# Mutating a minibinder against carbon monoxide dehydrogenase

The target is the FAD-binding PCMH-type domain of the carbon monoxide dehydrogenase medium chain from Afipia carboxidovorans.

Target sequence: MIPGSFDYHRPKSIADAVALLTKLGEDARPLAGGHSLIPIMKTRLATPEHLVDLRDIGDLVGIREEGTDVVIGAMTTQHALIGSDFLAAKLPIIRETSLLIADPQIRYMGTIGGNAANGDPGNDMPALMQCLGAAYELTGPEGARIVAARDYYQGAYFTAIEPGELLTAIRIPVPPT

Starting minibinder: EKYPEGSYIDIFVRPKKIKGEEYYLVLVGIFDDNDNYLGVYALRVPDEEKLKKILELEDKPDELEELLR

Here is the predicted structure of the unmutated complex.
Amino acid sequence: MIPGSFDYHRPKSIADAVALLTKLGEDARPLAGGHSLIPIMKTRLATPEHLVDLRDIGDLVGIREEGTDVVIGAMTTQHALIGSDFLAAKLPIIRETSLLIADPQIRYMGTIGGNAANGDPGNDMPALMQCLGAAYELTGPEGARIVAARDYYQGAYFTAIEPGELLTAIRIPVPPT
Amino acid sequence: EKYPEGSYIDIFVRPKKIKGEEYYLVLVGIFDDNDNYLGVYALRVPDEEKLKKILELEDKPDELEELLR
Repeated sequence: MIPGSFDYHRPKSIADAVALLTKLGEDARPLAGGHSLIPIMKTRLATPEHLVDLRDIGDLVGIREEGTDVVIGAMTTQHALIGSDFLAAKLPIIRETSLLIADPQIRYMGTIGGNAANGDPGNDMPALMQCLGAAYELTGPEGARIVAARDYYQGAYFTAIEPGELLTAIRIPVPPT
Repeated sequence: EKYPEGSYIDIFVRPKKIKGEEYYLVLVGIFDDNDNYLGVYALRVPDEEKLKKILELEDKPDELEELLR
């Protein structure tokens, strides 16, 4: 079997990515991890007509503090989360949980947004985000909305995301010490 | 320590079989009645007997935290 053809897009802003997803609808799949494209390209059973690669959107990468929240851009890699001394100080459970995964290939795989967004019951990040009381920033054509992680997952691979929306950030409250 | 009245627990059990090692990754969140998290635990649980003890305490946050420490 030979992989099907597709159009490849690399928008440079969140607004452009949302516009593409809105225009292309069900025919487009966003790529939230740098390594997810290789596994998708190796499968002959699922070839979307459009791939919207988020790698050029700098606003989706990074770990910052906003008020009493830690905000993590959805394209921030698991490697960056585990290596962050800032997160180790503010939310040590993230590194601790990641290190309980014995296999480094699984431990460092993907981005936080890619791991959180698709509702894969085999992924540990959805459970951790729910335990941390995290909320997801979903950005669509009308702007951003916040959905608690506990409300986001509605079944295996079913989430609260609506057409044209993109998971852009994870917000985690940090209680006072 | 005592948790406020109305506190509740979410427990996520993640069976693992990695490189011949079998265990449960157990994630525990403890929340107040406004859904603010009060505690989060991640632990490697090697057998079903300890797992059952954890699950039996899912509605008793003070006792569960004592077990997890």

Every structure and every effect on binding described here is computed, not measured in an experiment.

## Leu43→Val

Does Leu43→Val, in the binder's third strand, do anything to binding at all?

Prediction: Not really, it's neutral. Leucine only grazes target Leu100, and the smaller valine does the same, so there is probably little to gain or lose. We keep the starting design.

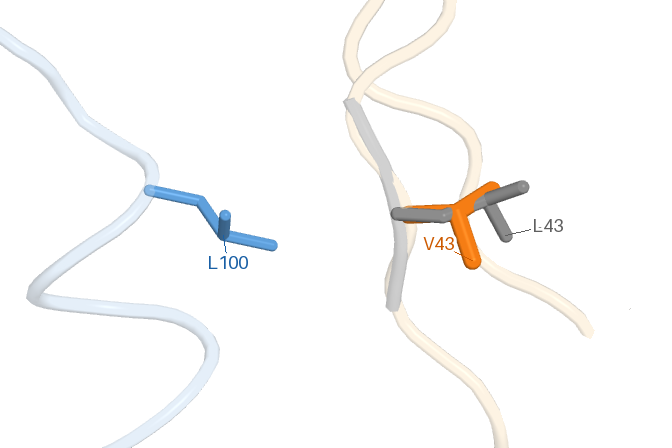
Leu43→Val beside target Leu100, with the old side chain gray, the new one orange and the target's residues blue. Each close-up shows one of several predicted models, with close polar atoms joined by dashes; a bond that most other predictions lack is treated as absent in the text.

## Ile18→Val

Can you say whether Ile18→Val, in the first strand, raises binding?

Prediction: It doesn't; it lowers it. Isoleucine rests against Ala102 and Asp103 in a target loop. Losing a methyl group may loosen that fit, but the mutant cannot be placed reliably on the target, so the cause is uncertain. The starting design stays.

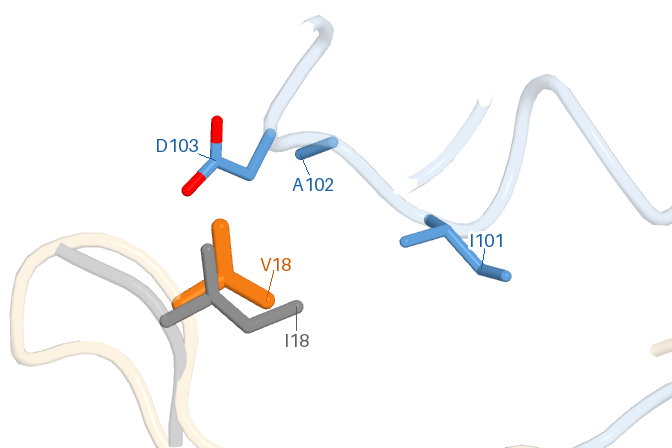
Ile18→Val with target Ile101, Ala102 and Asp103.

## Tyr8→Glu

Does Tyr8→Glu, also in the first strand, make this a better binder?

Prediction: No, it's about the same. Tyrosine lies against target Arg150 and hydrogen-bonds to it. Glutamate could pair with that positive charge, yet it makes no lasting contact. The tyrosine's interactions appear dispensable, but we leave the design unchanged.

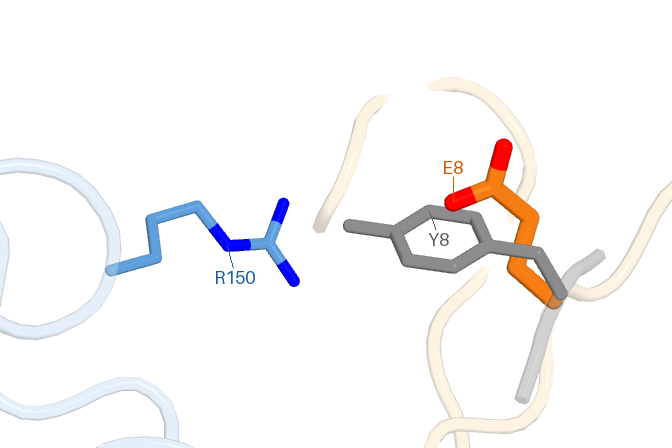
Tyr8→Glu with target Arg150.

## Phe12→Trp, Tyr23→Met and Leu27→Phe

Should the combination of Phe12→Trp, Tyr23→Met and Leu27→Phe be avoided?

Prediction: Yes, binding drops. First-strand Phe12 covers Ala127, Gln130 and Cys131 on a target helix. From the second strand, Leu27 meets target Ala127 and Leu128, while Tyr23 hydrogen-bonds to the backbone of target Leu100. Larger rings may crowd the helix, and methionine lacks tyrosine's hydroxyl, but the mutant's placement is uncertain and no single mutation can be blamed. None is kept.

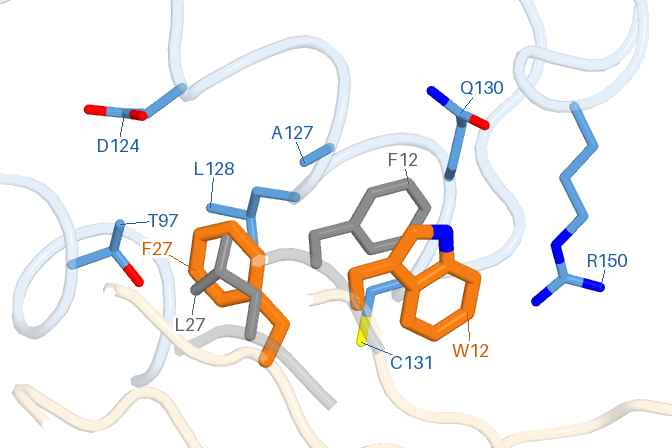
Leu27→Phe and Phe12→Trp among target residues including Ala127, Leu128, Gln130 and Cys131.

## Ile18→Phe and Gly29→Tyr

Could you tell me whether Ile18→Phe with Gly29→Tyr improves affinity?

Prediction: No, affinity drops sharply. Second-strand Gly29 brushes target Cys131 and may have no room for a ring. Phenylalanine might also fit poorly where Ile18 meets target Ala102 and Asp103. With no dependable bound structure, both ideas remain guesses, and we discard the pair.

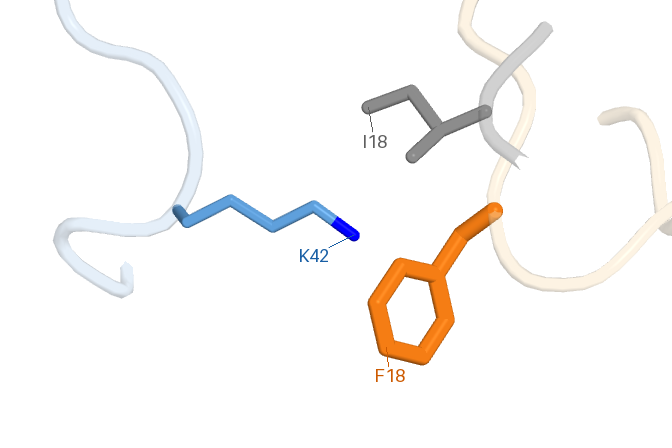
Ile18→Phe with target Lys42, the old binder laid onto the new pose.

## Tyr37→Asn, Val40→Ala and Arg44→Lys

What do Tyr37→Asn, Val40→Ala and Arg44→Lys together do to affinity?

Prediction: They raise it greatly. In a binder loop, Tyr37 lies against target Leu132, Pro173 and Pro175 and hydrogen-bonds to the Pro173 backbone. The shorter asparagine keeps Leu132, and its amide bonds to the backbone of target Cys131 instead.

On the third strand, Val40 presses against target Ile93, Cys131 and Leu132, which alanine only skims. Lys44 settles against target Leu100, which arginine hardly reaches, and binder Phe31 gains contact with target Gly133. Smaller side chains may let the sheet seat better, although we cannot separate their contributions. This mutant becomes the best design so far.

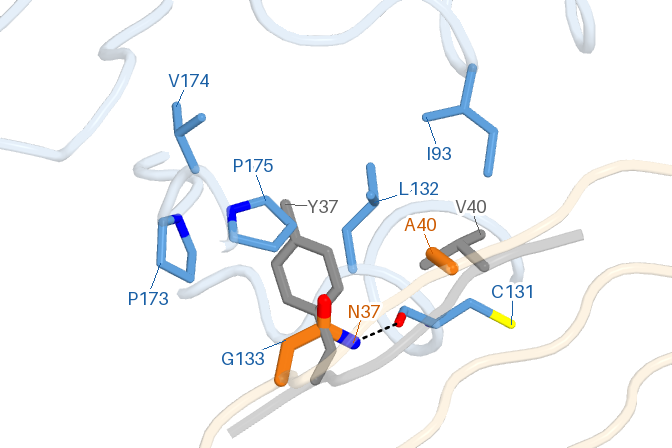
Tyr37→Asn and Val40→Ala among target residues including Ile93, Cys131, Leu132 and Pro173.

## Asp10→Ile, Lys17→Asn and Ala40→Pro

Do Asp10→Ile, Lys17→Asn and Ala40→Pro do anything to binding at all?

Prediction: Yes, they weaken it severely. In the first strand, Asp10 forms a salt bridge with target Arg150 that isoleucine cannot make, while Lys17 has no stable partner on the target. Ala40 touches the target only lightly, but proline lacks a backbone amide hydrogen and could distort the third strand. No reliable pose emerges to test that idea, and all three are dropped.

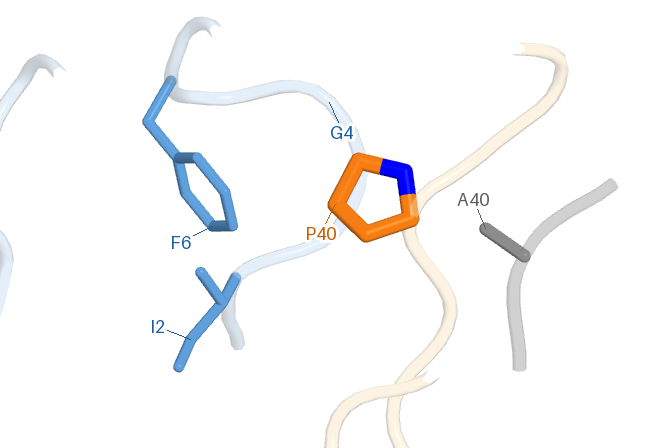
Ala40→Pro with target Ile2, Gly4 and Phe6, the old binder laid onto the new pose.

## Tyr3→Phe

Would you say that Tyr3→Phe raises binding?

Prediction: It does, slightly. The mutation removes a hydroxyl from a loop near the binder's amino terminus. Neither ring stays in touch with the target, so contacts do not explain the gain. Phe3 joins the best design so far.

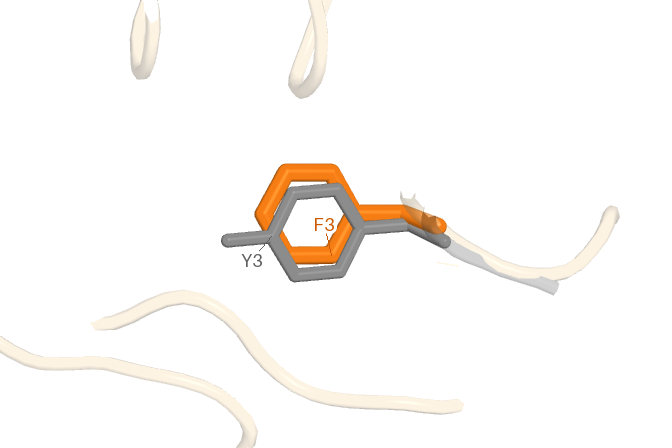
Tyr3→Phe, with no target residue close enough to draw.

## Tyr8→Gln and Leu25→Lys

Do Tyr8→Gln and Leu25→Lys make this a better binder?

Prediction: No, a far worse one. Gln8 loses the hydrogen bond to target Arg150. Second-strand Lys25 retains leucine's contact with target Leu100 and adds a salt bridge to target Asp124, but binder Tyr23 loses its bond to the Leu100 backbone, and binder Lys16 stops packing against target Ile101.

Because glutamate is tolerated at position 8, suspicion falls on Lys25: the salt bridge may not repay the cost of putting a charge in a nonpolar spot. We keep neither mutation.

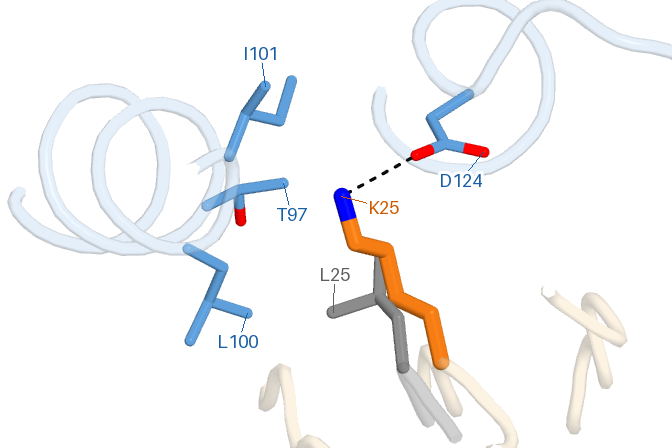
Leu25→Lys with target Thr97, Leu100, Ile101 and Asp124.

## Phe12→Trp, Gly29→Ile and Tyr41→Leu

Should we avoid combining Phe12→Trp, Gly29→Ile and Tyr41→Leu?

Prediction: Yes, binding falls steeply. Phe12 and Gly29 both lie by target Cys131, while third-strand Tyr41 just grazes target Ile93. The mutant has no trustworthy placement. Crowding near Cys131 would fit the earlier mutants carrying Trp12 or Tyr29, though neither position is tested alone. The best design so far stands.

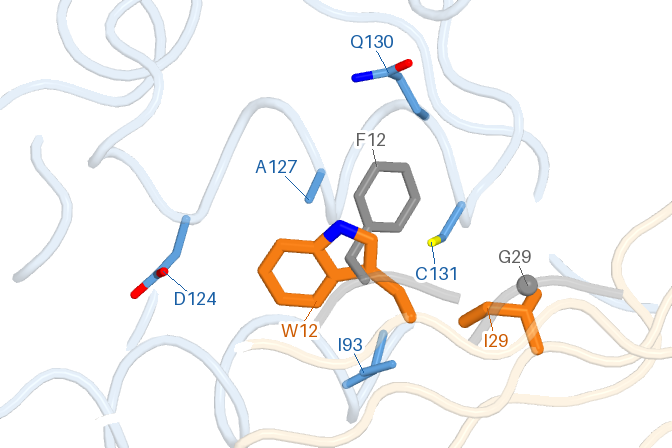
Phe12→Trp and Gly29→Ile with target Ile93, Asp124, Ala127, Gln130 and Cys131.

## Asp10→Ile and Ile18→Val

Can you tell me whether Asp10→Ile with Ile18→Val improves affinity?

Prediction: Yes, affinity improves. Position 10 trades its salt bridge with target Arg150 for packing against target Gln130 and Cys131. Ile18, in this background, only skims target Leu100, Ile101 and Ala102, whereas valine nestles against Ala102 and Asp103. The backbone of binder Lys19 gains a hydrogen bond to Asp103, although binder Arg14 loses one to target Gly122.

Val18 alone does worse in the starting design, so its effect may depend on the surrounding mutations. Both changes are carried forward.

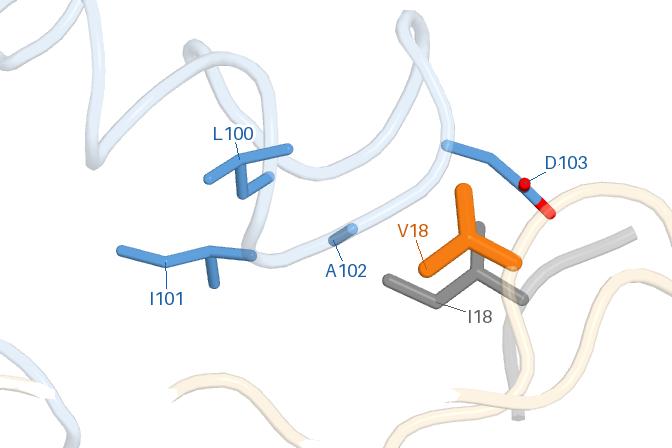
Ile18→Val with target Leu100, Ile101, Ala102 and Asp103.

## Ile10→Asp, Gly39→Ala and Glu65→Asp

What do Ile10→Asp, Gly39→Ala and Glu65→Asp do to affinity?

Prediction: Nothing meaningful; it holds steady. Asp10 gives up target Gln130 and Cys131 and recovers the Arg150 salt bridge. Third-strand Ala39 brushes Cys131 just as glycine does, and position 65, in the binder's second helix, has no lasting target contact either way. Packing and charge pairing may be worth about the same at position 10. The best design so far keeps Ile10, Gly39 and Glu65.

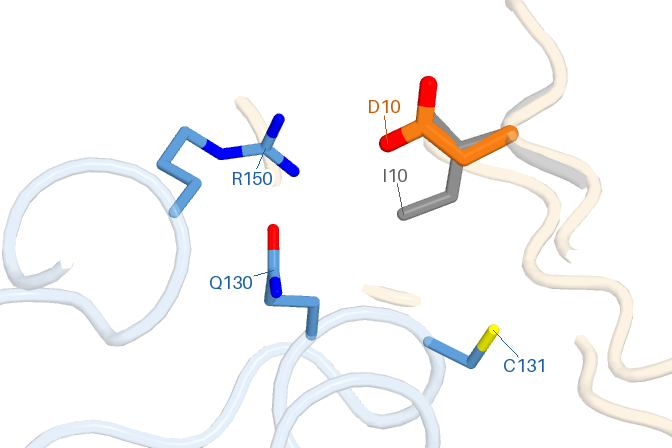
Ile10→Asp with target Gln130, Cys131 and Arg150.

## Ile10→Gln and Lys19→Gly

Do Ile10→Gln and Lys19→Gly affect binding at all?

Prediction: Yes, they weaken it. Glutamine hardly reaches target Gln130 and Cys131, offering neither isoleucine's packing nor aspartate's charge. In the binder loop, Gly19 preserves the backbone hydrogen bond to target Asp103 but loses lysine's contact with target Pro104. Either loss could matter, and we set both mutations aside.

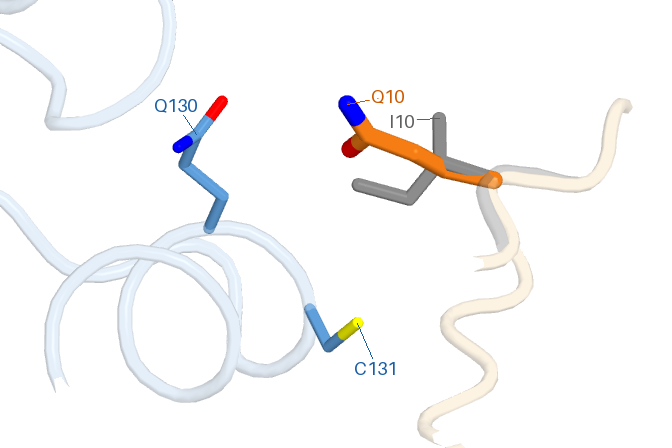
Ile10→Gln with target Gln130 and Cys131.

## Phe12→Asp and Lys19→Val

Can you say whether Phe12→Asp with Lys19→Val raises binding?

Prediction: It doesn't; it lowers it greatly. Asp12 retains only target Ala127, and both it and binder Ile10 lose hold of target Gln130 and Cys131. Val19 loses target Asp103 and Pro104. A small, charged group is probably a poor substitute for the ring on this largely nonpolar patch, though the loop mutation may share the blame. Neither is kept.

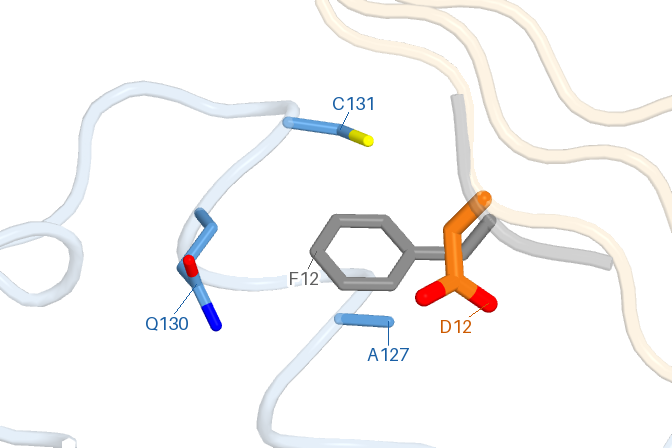
Phe12→Asp with target Ala127, Gln130 and Cys131.

## What this target wants from a binder

The best design overall carries Tyr3→Phe, Asp10→Ile, Ile18→Val, Tyr37→Asn, Val40→Ala and Arg44→Lys. It is predicted to bind far better than the starting design, through a confidently modelled interface.

Final sequence: EKFPEGSYIIIFVRPKKVKGEEYYLVLVGIFDDNDNNLGAYALKVPDEEKLKKILELEDKPDELEELLR

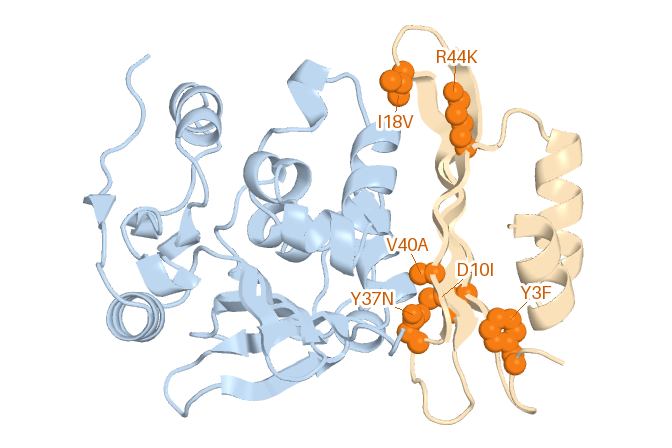
The final complex, with the target pale blue, the binder pale orange and side chains that differ from the start as orange spheres.

The predictions favor a sheet that lays nonpolar side chains across the target's helices: Phe12, Leu27 and Phe31 over target Ala127 to Cys131, Leu25 on target Leu100, and Ala42 on target Ile93. Position 10 appears to accept either isoleucine for packing or aspartate for a salt bridge. Binder Arg14 and Lys16 pair with target Asp124, and binder Asp35 with target Arg150, though no mutant tests these three.

Around that core, the predictions favor Asn37, Ala40 and Lys44 as a set, with the short amide reaching the target's backbone, as Tyr23 also does. In that background, compact Val18 and long Lys19 suit the target loop and helix from Ala102 to Pro104.

They disfavor combinations that add bulk at binder positions 12, 18, 27 or 29, put charge at 12 or 25, shorten Lys19, or place proline at 40. Because those mutations arrive in groups, each warning about a single position remains an inference.